# Side-chain substitutions in a minibinder against a MarR family regulator

The target is a MarR family transcriptional regulator from Rhodospirillales: MRRDKPAENFKLETFFPYLVRIYYRAVSRSVSTIYEKEYDLTVSEWRAMAVLGNSDDPLSAGEIVTRSSIDKVKVSRAISGLTQKGYLERKVDEGDRRKVALQLTRNGYYVFDELVAKVQDLESQLLEGFDAGEKDQLLSLMARVRKNADKLNGSEEM

The starting design is a 64-residue minibinder: NNLDYDFVFDEELFEMQKESIKEMPEEYRSIYKKAEEKGLSDKELFKLLTILLAKYAREHGDEE

A model of the two together, with the target as the first chain:
């Protein structure tokens, strides 16, 4: 039995949450093709590598969790995977043997630098034709949507 | 007392790995459980978990 009149005006193709899903899939697939197909990295491995590559200092596993905003279960898998691939190494602090930190190996840095160049080029292509004002407005509007969503989920601080 | 120098043991990561293995399929969990039951040291278990988690990531990627 069909529903009454209000549901007749619903159109999935203009439903904003659905559009966000479609846009996310398109953009993330473009980026993931580079690190997954060319370097056999998962998204969590790429993110952990980027956190380490952007850091001036070696980081603990907990610091990687904090900076990456990836849950600790996925971070532990990413660290293990990068270690087995030869991209990550562990260091013991010379002054305190109980402190263990992580850094990229020489091969890890090489891969990171190549990936950065490629993903930055892809970013330029995704934003081709936008001027600085349009880019600023896009980011601002996206932040406003996120803020409203966080309020609905009860996670935004007042 | 950890005077074994054949690898770098990372206690913080080891605790995170132990949380991670609990969420994996039975084939992974049973391997770890058997190693615990045989009395492997924390260092040996850490090496094992590093291999298991890396294998899982390679075979399953990141789950949605």
């Amino acid at each position: 039995m069909r529903r009454d009149k209000p549901a007749e005006n619903f159109k999935l193709e203009t439903f904003f949450p659905y559009l966000v899903r479609i846009y996310y899939r398109a953009v993330s697939r473009s980026v993931s093709t580079i690190y997954e197909k060319e370097y056999d990295l998962t998204v969590s491995e790429w993110r952990a590598m980027a956190v380490l590559g952007n850091s001036d200092d070696p980081l603990s596993a907990g610091e990687i969790v904090t900076r990456s905003s990836i849950d600790k279960v996925k971070v532990s898998r990413a660290i293990s995977g990068l270690t087995q691939k030869g991209y990550l190494e562990r260091k013991v602090d010379e002054g305190d043997r109980r402190k263990v930190a992580l850094q990229l190996t020489r091969n890890g840095y090489y891969v990171f630098d190549e990936l950065v160049a490629k993903v930055q080029d892809l970013e330029s292509q995704l934003l081709e034709g936008f001027d600085a004002g349009e880019k600023d407005q896009l980011l601002s509007l996206m932040a406003r949507v996120r803020k409203n969503a966080d309020k609905l989920n009860g996670s935004e601080e007042m | 007392n950890n005077l074994d120098y054949d690898f770098v043991f990372d206690e913080e990561l080891f605790e995170m790995q132990k949380e991670s293995i609990k969420e994996m399929p039975e084939e992974y969990r049973s391997i770890y459980k058997k190693a615990e039951e045989k009395g492997l040291s924390d260092k040996e278990l850490f090496k094992l978990l590093t291999i298991l988690l890396a294998k899982y990531a390679r075979e399953h990627g990141d789950e949605e």

The site centers on a target helix carrying Lys72, Val73, Ser76, Arg77, Ser80 and Gln84, a mix of basic, polar and nonpolar side chains. The target also presents Ala61 and Gly62, a strand surface with Arg90, Val92 and Val100, and a patch around Ser44. The binder covers the central helix with its helices 2 and 4 and reaches the outlying patches mainly with loops.

Every structure and binding outcome here comes from computational prediction, not measurement. Each trial modifies the parent sequence, meaning the best binder so far.

## Trial 1: Glu12 and Thr50

With asparagine in place of Glu12 and serine in place of Thr50, predicted affinity falls sharply. In the parent, Glu12 on helix 2 rests against target Ala61 and hydrogen-bonds to the backbone of target Gly62, while Thr50 on helix 4 meets target Ser80. Both replacements are smaller and may fall short of these partners, but the variant has no reliable modelled pose in which to check.

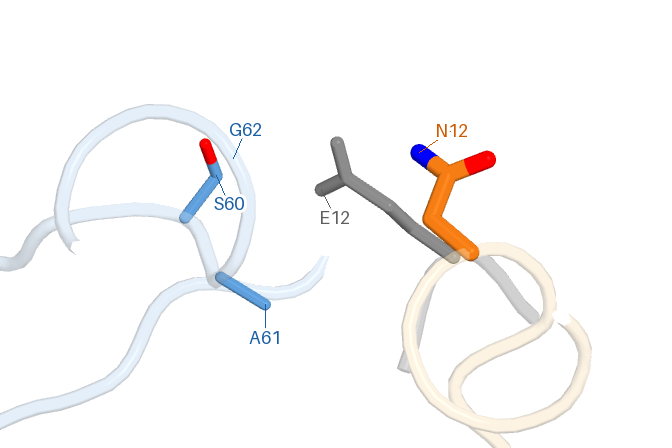
Asparagine (orange) in place of binder Glu12 (gray), with target Ser60, Ala61 and Gly62 in blue. Throughout, dashed lines are the polar contacts of just the one model drawn; the description keeps to bonds found in a majority of the models.

## Trial 2: Val8 and Asp10

Tyrosine in place of Val8 and methionine in place of Asp10 make a far poorer predicted binder. Both original loop residues touch target Val100, and Val8 also lies against target Val92 and Arg90, with a backbone hydrogen bond to the latter. The variant cannot be placed with confidence. Its bulkier side chains may keep the loop from settling on the strands.

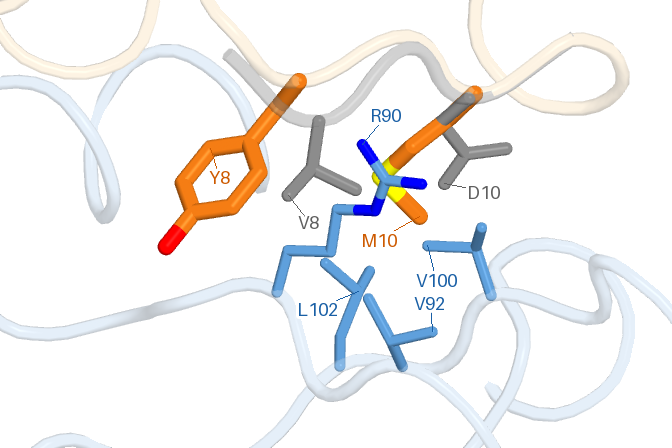
Tyrosine in place of Val8 and methionine in place of Asp10, with target Arg90, Val92 and Val100.

## Trial 3: Asp10 and Phe46

Glutamate in place of Asp10, together with leucine in place of Phe46, scores far below the parent sequence. Phe46 on helix 4 normally lies against target Arg90, and an aromatic ring suits arginine's flat, charged end better than leucine does. That loss could contribute, as could the longer acid near target Val100, but the predicted complex is too uncertain to tell.

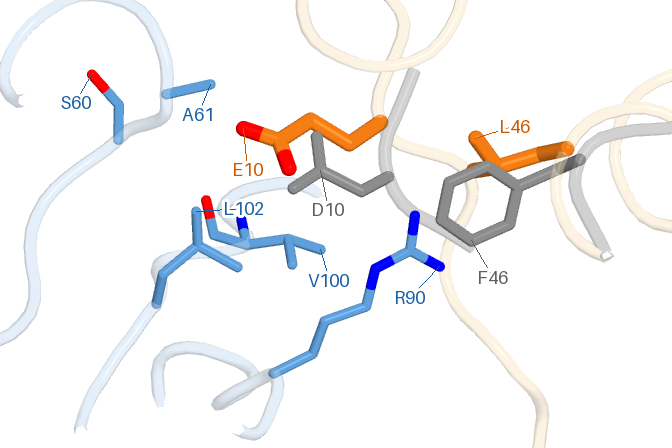
Glutamate in place of Asp10 and leucine in place of Phe46, with target Ala61, Arg90 and Val100.

## Trial 4: Val8 and Phe9

Predicted binding is much weaker with arginine in place of Val8 and tryptophan in place of Phe9. No dependable pose emerges. Arginine would bring a positive charge to a nonpolar contact beside target Arg90, which is plausibly unfavorable. Phe9 only grazes target Val100, though a larger ring could disturb the loop.

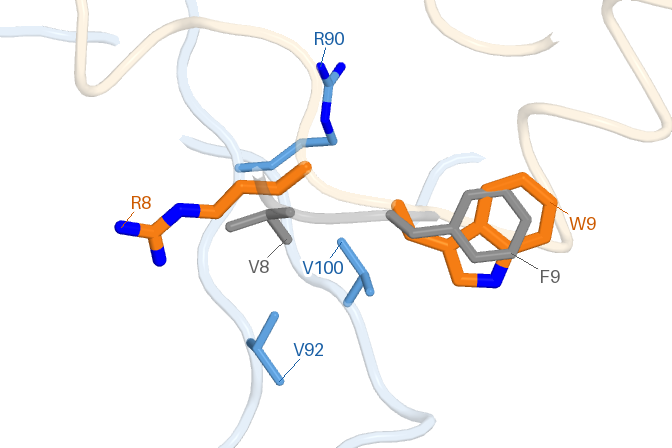
Arginine in place of Val8 and tryptophan in place of Phe9, with target Arg90, Val92 and Val100.

## Trial 5: Met24 and Ile51

With glutamine in place of Met24 and alanine in place of Ile51, predicted affinity falls. Met24, in a loop, leans on target Arg77, which glutamine hardly reaches. Position 51 on helix 4 stays marginal to target Gln84.

Elsewhere, binder Ser20 gains hydrogen bonds to target Val73 and Ser76, and binder Glu64 forms a salt bridge with target Arg77. These apparently do not offset the losses, which include binder Glu12's packing against target Ala61 and binder Leu53's against target Ser76.

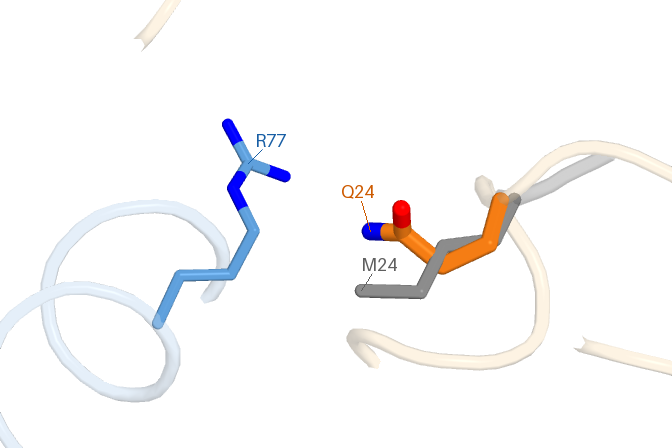
Glutamine in place of Met24, with target Arg77.

## Trial 6: Met16 and Ser20

Tyrosine in place of both Met16 and Ser20 gives a much poorer predicted binder. On helix 2, Met16 fits among target Ala61, Lys72, Val75 and Ser76, and Ser20 sits against target Val73. Rigid rings probably crowd a space suited to a flexible chain and a small one, although the variant's placement is unresolved.

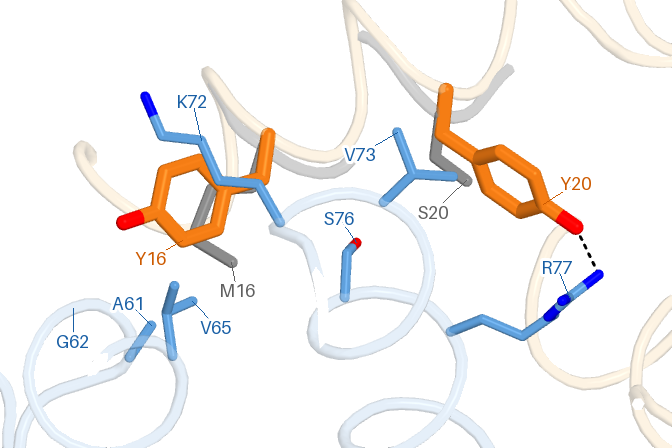
Tyrosines in place of Met16 and Ser20, with target Ala61, Lys72, Val73 and Ser76.

## Trial 7: Glu12 and Asp62

The variant with asparagine in place of Glu12 and glutamate in place of Asp62 scores far below the parent. Asp62, in the binder's tail, touches target Val43 and hydrogen-bonds to the backbone and side chain of target Ser44. An extra methylene could spoil that geometry. However, there is no trustworthy pose, and Asn12, shared with trial 1, could explain the drop by itself.

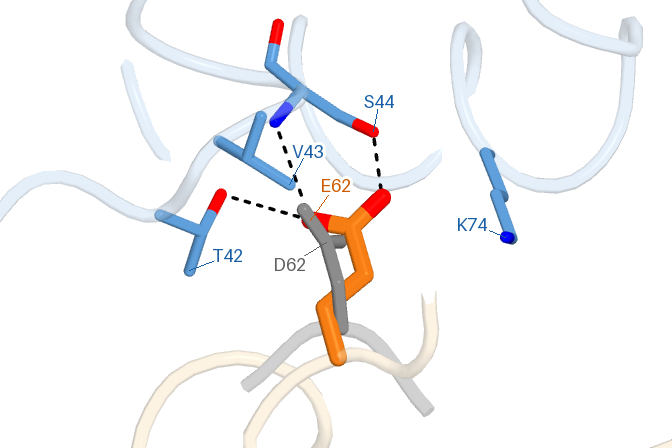
Glutamate in place of Asp62, with target Val43, Ser44 and Lys74.

## Trial 8: Glu12 and Glu63

Lysine in place of Glu12 and proline in place of Glu63 weaken predicted binding. Lys12 finds no stable partner, giving up target Ala61 and Gly62. This would make sense if glutamate accepts a hydrogen bond from the backbone there, which lysine's side chain cannot do. In the tail, Pro63 also loses the backbone hydrogen bond to target Lys74.

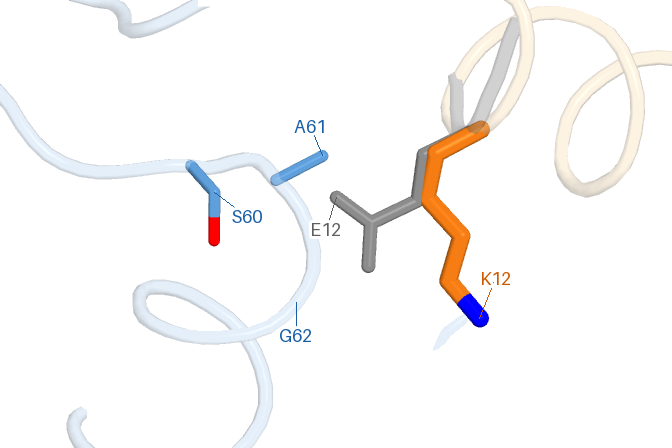
Lysine in place of Glu12, with target Ser60, Ala61 and Gly62.

## Trial 9: Leu13 and Glu63

With methionine in place of Leu13 and asparagine in place of Glu63, predicted affinity rises, and both substitutions enter the parent sequence. Met13 on helix 2 keeps leucine's contacts with target Ser76 and Ile79 but leaves Ala61. Asn63 lets go of target Lys74 and makes no lasting contact.

Meanwhile, binder Asp10 gains a salt bridge with target Arg90 and binder Thr50 reaches target Gln84, while binder Val8 and Gln17 lose their hydrogen bonds to target Arg90 and Ser80, respectively. Flexible methionine may let the interface resettle, but neither substitution is tested alone.

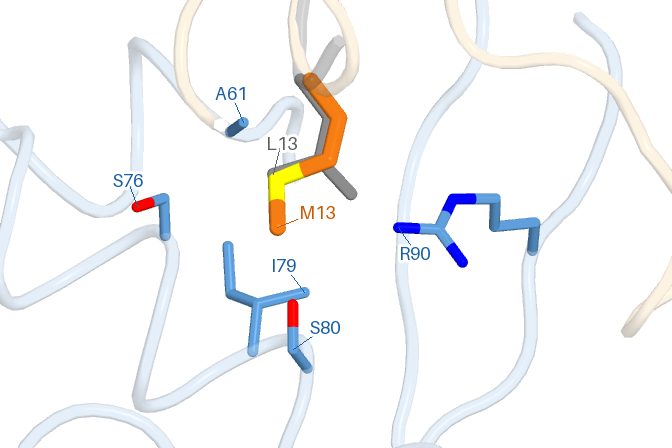
Methionine in place of Leu13, with target Ala61, Ser76 and Ile79.

## Trial 10: Tyr5 and Ala54

Glutamate in place of Tyr5 and phenylalanine in place of Ala54 make predicted binding much weaker. Tyr5 on helix 1 lies against target Glu89 and Arg90, whereas Glu5 disengages, perhaps repelled by Glu89. On helix 4, Ala54 touches target Ser80 and Gln84, while Phe54 spreads over target Gly81, Gln84 and Lys85. Binder Ser20 also loses a hydrogen bond to target Arg77, so the ring may be nudging the helices apart.

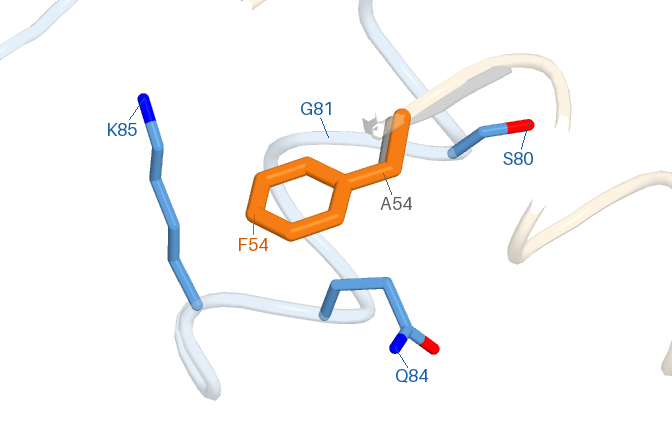
Phenylalanine in place of Ala54, with target Ser80, Gly81, Gln84 and Lys85.

## Trial 11: Val8 and Ala57

Arginine in place of Val8, paired with serine in place of Ala57, scores below the parent. Arg8 trades valine's contacts with target Arg90 and Val100 for Val92. Position 57 on helix 4 only skims target Thr42, Glu45 and Arg77 either way. The contacts therefore suggest arginine as the likelier cause, consistent with trial 4.

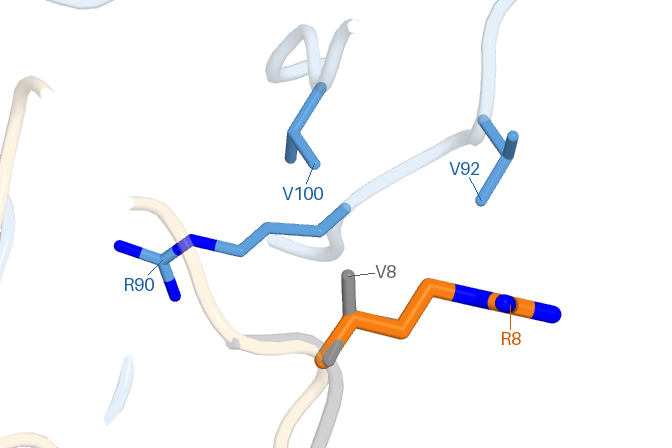
Arginine in place of Val8, with target Arg90, Val92 and Val100.

## Trial 12: Glu12 and Ala54

Predicted affinity falls steeply with arginine in place of Glu12 and isoleucine in place of Ala54. The binder no longer docks convincingly. Arginine presumably cannot reproduce glutamate's hydrogen bond to target Gly62, and branched isoleucine may be too wide for alanine's spot beside target Ser80 and Gln84.

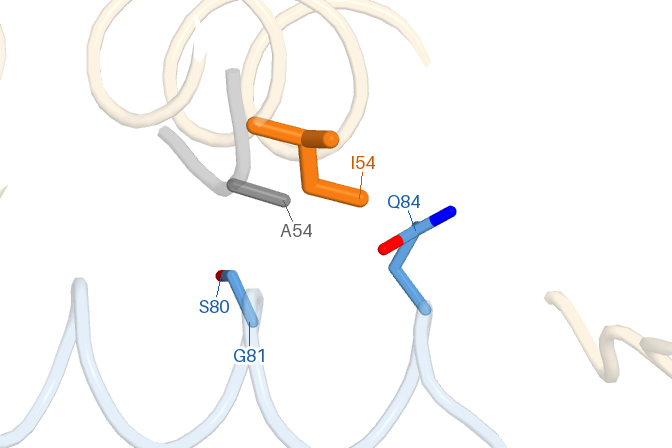
Isoleucine in place of Ala54, with target Ser80, Gly81 and Gln84.

## Trial 13: Val8 and Leu53

Isoleucine in place of Val8 and glutamate in place of Leu53 make a better predicted binder, which becomes the parent sequence. Ile8 holds on to target Arg90 and Val100 and adds Val92. On helix 4, Glu53 preserves leucine's packing against target Ser76 and Arg77, extends to Ser80, and hydrogen-bonds to both serines. Binder Ser20 gains a backbone hydrogen bond with target Arg77, while binder Ala54 leaves target Ser80.

A carboxylate seems well matched to hydroxyls beside an arginine, and isoleucine offers the strands more nonpolar surface. Either or both could account for the gain.

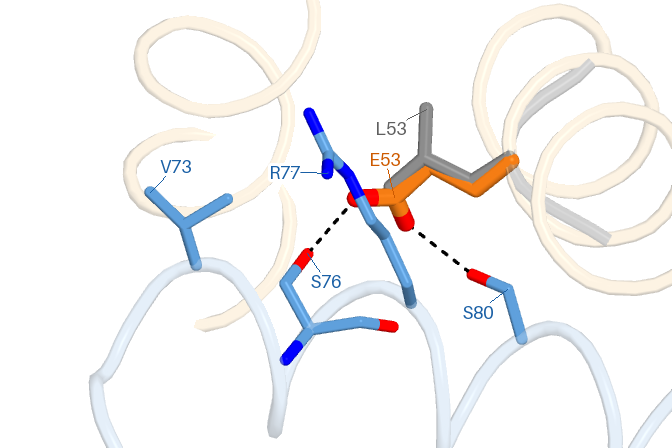
Glutamate in place of Leu53, with target Ser76, Arg77 and Ser80.

## Trial 14: Gln17 and Phe46

With aspartate in place of Gln17 and leucine in place of Phe46, the design scores far below its parent and has no well-defined pose. Gln17 on helix 2 only brushes target Ser76 and Ser80, so its contacts explain little. Aspartate might repel binder Glu53, which uses the same serines, while leucine again removes the ring from target Arg90.

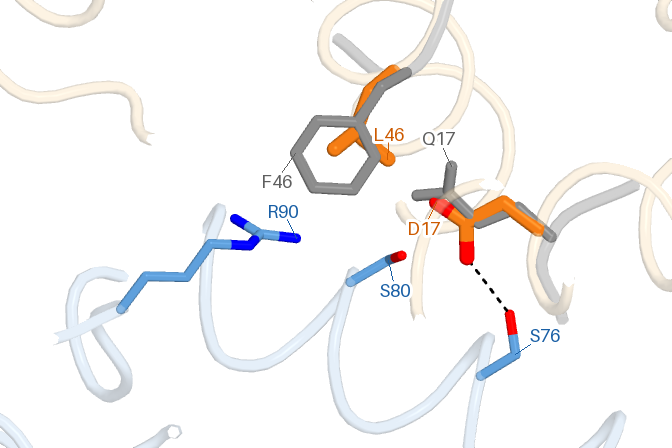
Aspartate in place of Gln17 and leucine in place of Phe46, with target Ser76, Ser80 and Arg90.

## Trial 15: Asp10 and Glu19

Serine in place of Asp10 and aspartate in place of Glu19 lower predicted affinity. Ser10 still touches target Val100 but loses the packing and salt bridge with target Arg90. Asp19 on helix 2 forms a new salt bridge with target Lys72, which glutamate scarcely contacts. Binder Met13 also shifts from target Ser76 toward Arg90 and Leu102, and binder Glu12 comes off target Ala61. The new ion pair appears not to compensate for these changes.

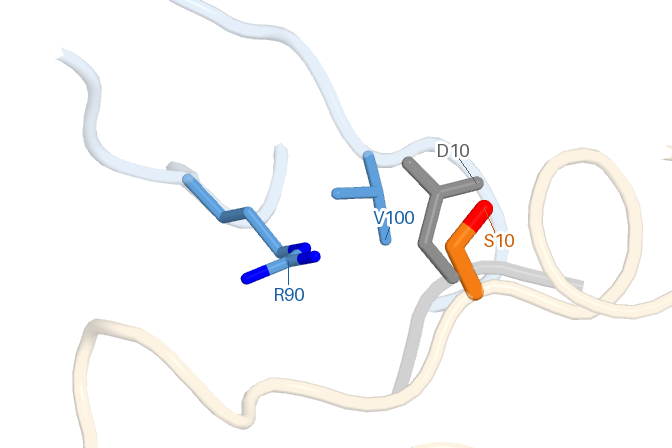
Serine in place of Asp10, with target Arg90 and Val100.

## Trial 16: Phe46 and Glu53

Leucine in place of Phe46 and aspartate in place of Glu53 yield a poorer predicted binder. Leu46 nearly loses touch with target Arg90. Asp53 retains the hydrogen bonds to target Ser76 and Ser80 but no longer packs against Ser76, and binder Met24 slips off target Arg77. Since those hydrogen bonds survive, looser packing is the likelier explanation.

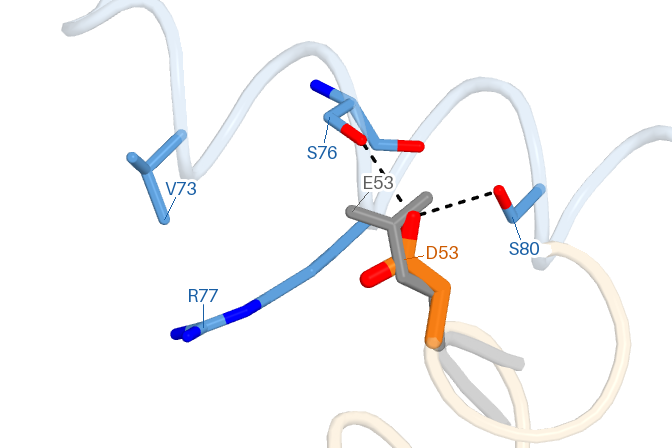
Aspartate in place of Glu53, with target Ser76, Arg77 and Ser80.

## Trial 17: Glu12 and Glu53

With valine in place of Glu12 and proline in place of Glu53, predicted binding is far weaker, and no credible complex results. Neither side chain can supply the glutamates' hydrogen bonds to target Gly62, Ser76 and Ser80, and proline may also distort helix 4.

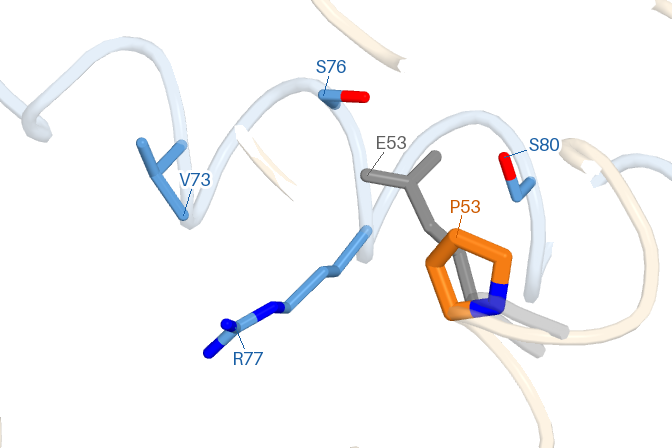
Proline in place of Glu53, with target Ser76, Arg77 and Ser80.

## What this target wants from a binder

The best design comes from trial 13. It carries Ile8, Met13, Glu53 and Asn63 and is a far better predicted binder than the start: NNLDYDFIFDEEMFEMQKESIKEMPEEYRSIYKKAEEKGLSDKELFKLLTILEAKYAREHGDNE

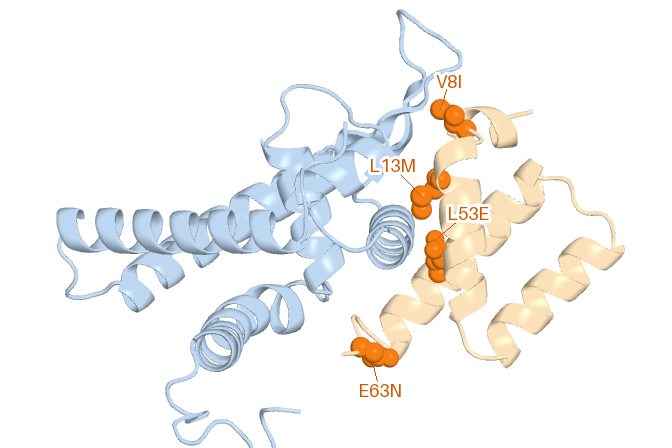
The final complex, with the target pale blue, the binder pale orange and the side chains that differ from the start as orange spheres.

Substitutions always come in pairs here, so preferences at single positions are inferences. Along the target's central helix, the predictions favor binder Glu53, which both packs against and hydrogen-bonds to target Ser76 and Ser80. Around it, they favor flexible nonpolar side chains at binder positions 13, 16 and 24, and small ones at 20 and 54.

Around target Arg90, the favored binder has a branched hydrophobic residue at 8, aspartate at 10 for the salt bridge, and an aromatic ring at 46. It also keeps Glu12 for the backbone of target Gly62 and, on thinner evidence, Asp62 for target Ser44.

The predictions disfavor designs that replace binder Glu12, put arginine at 8 or leucine at 46, add bulk at 16, 20 or 54, or exchange Glu53 for aspartate or proline.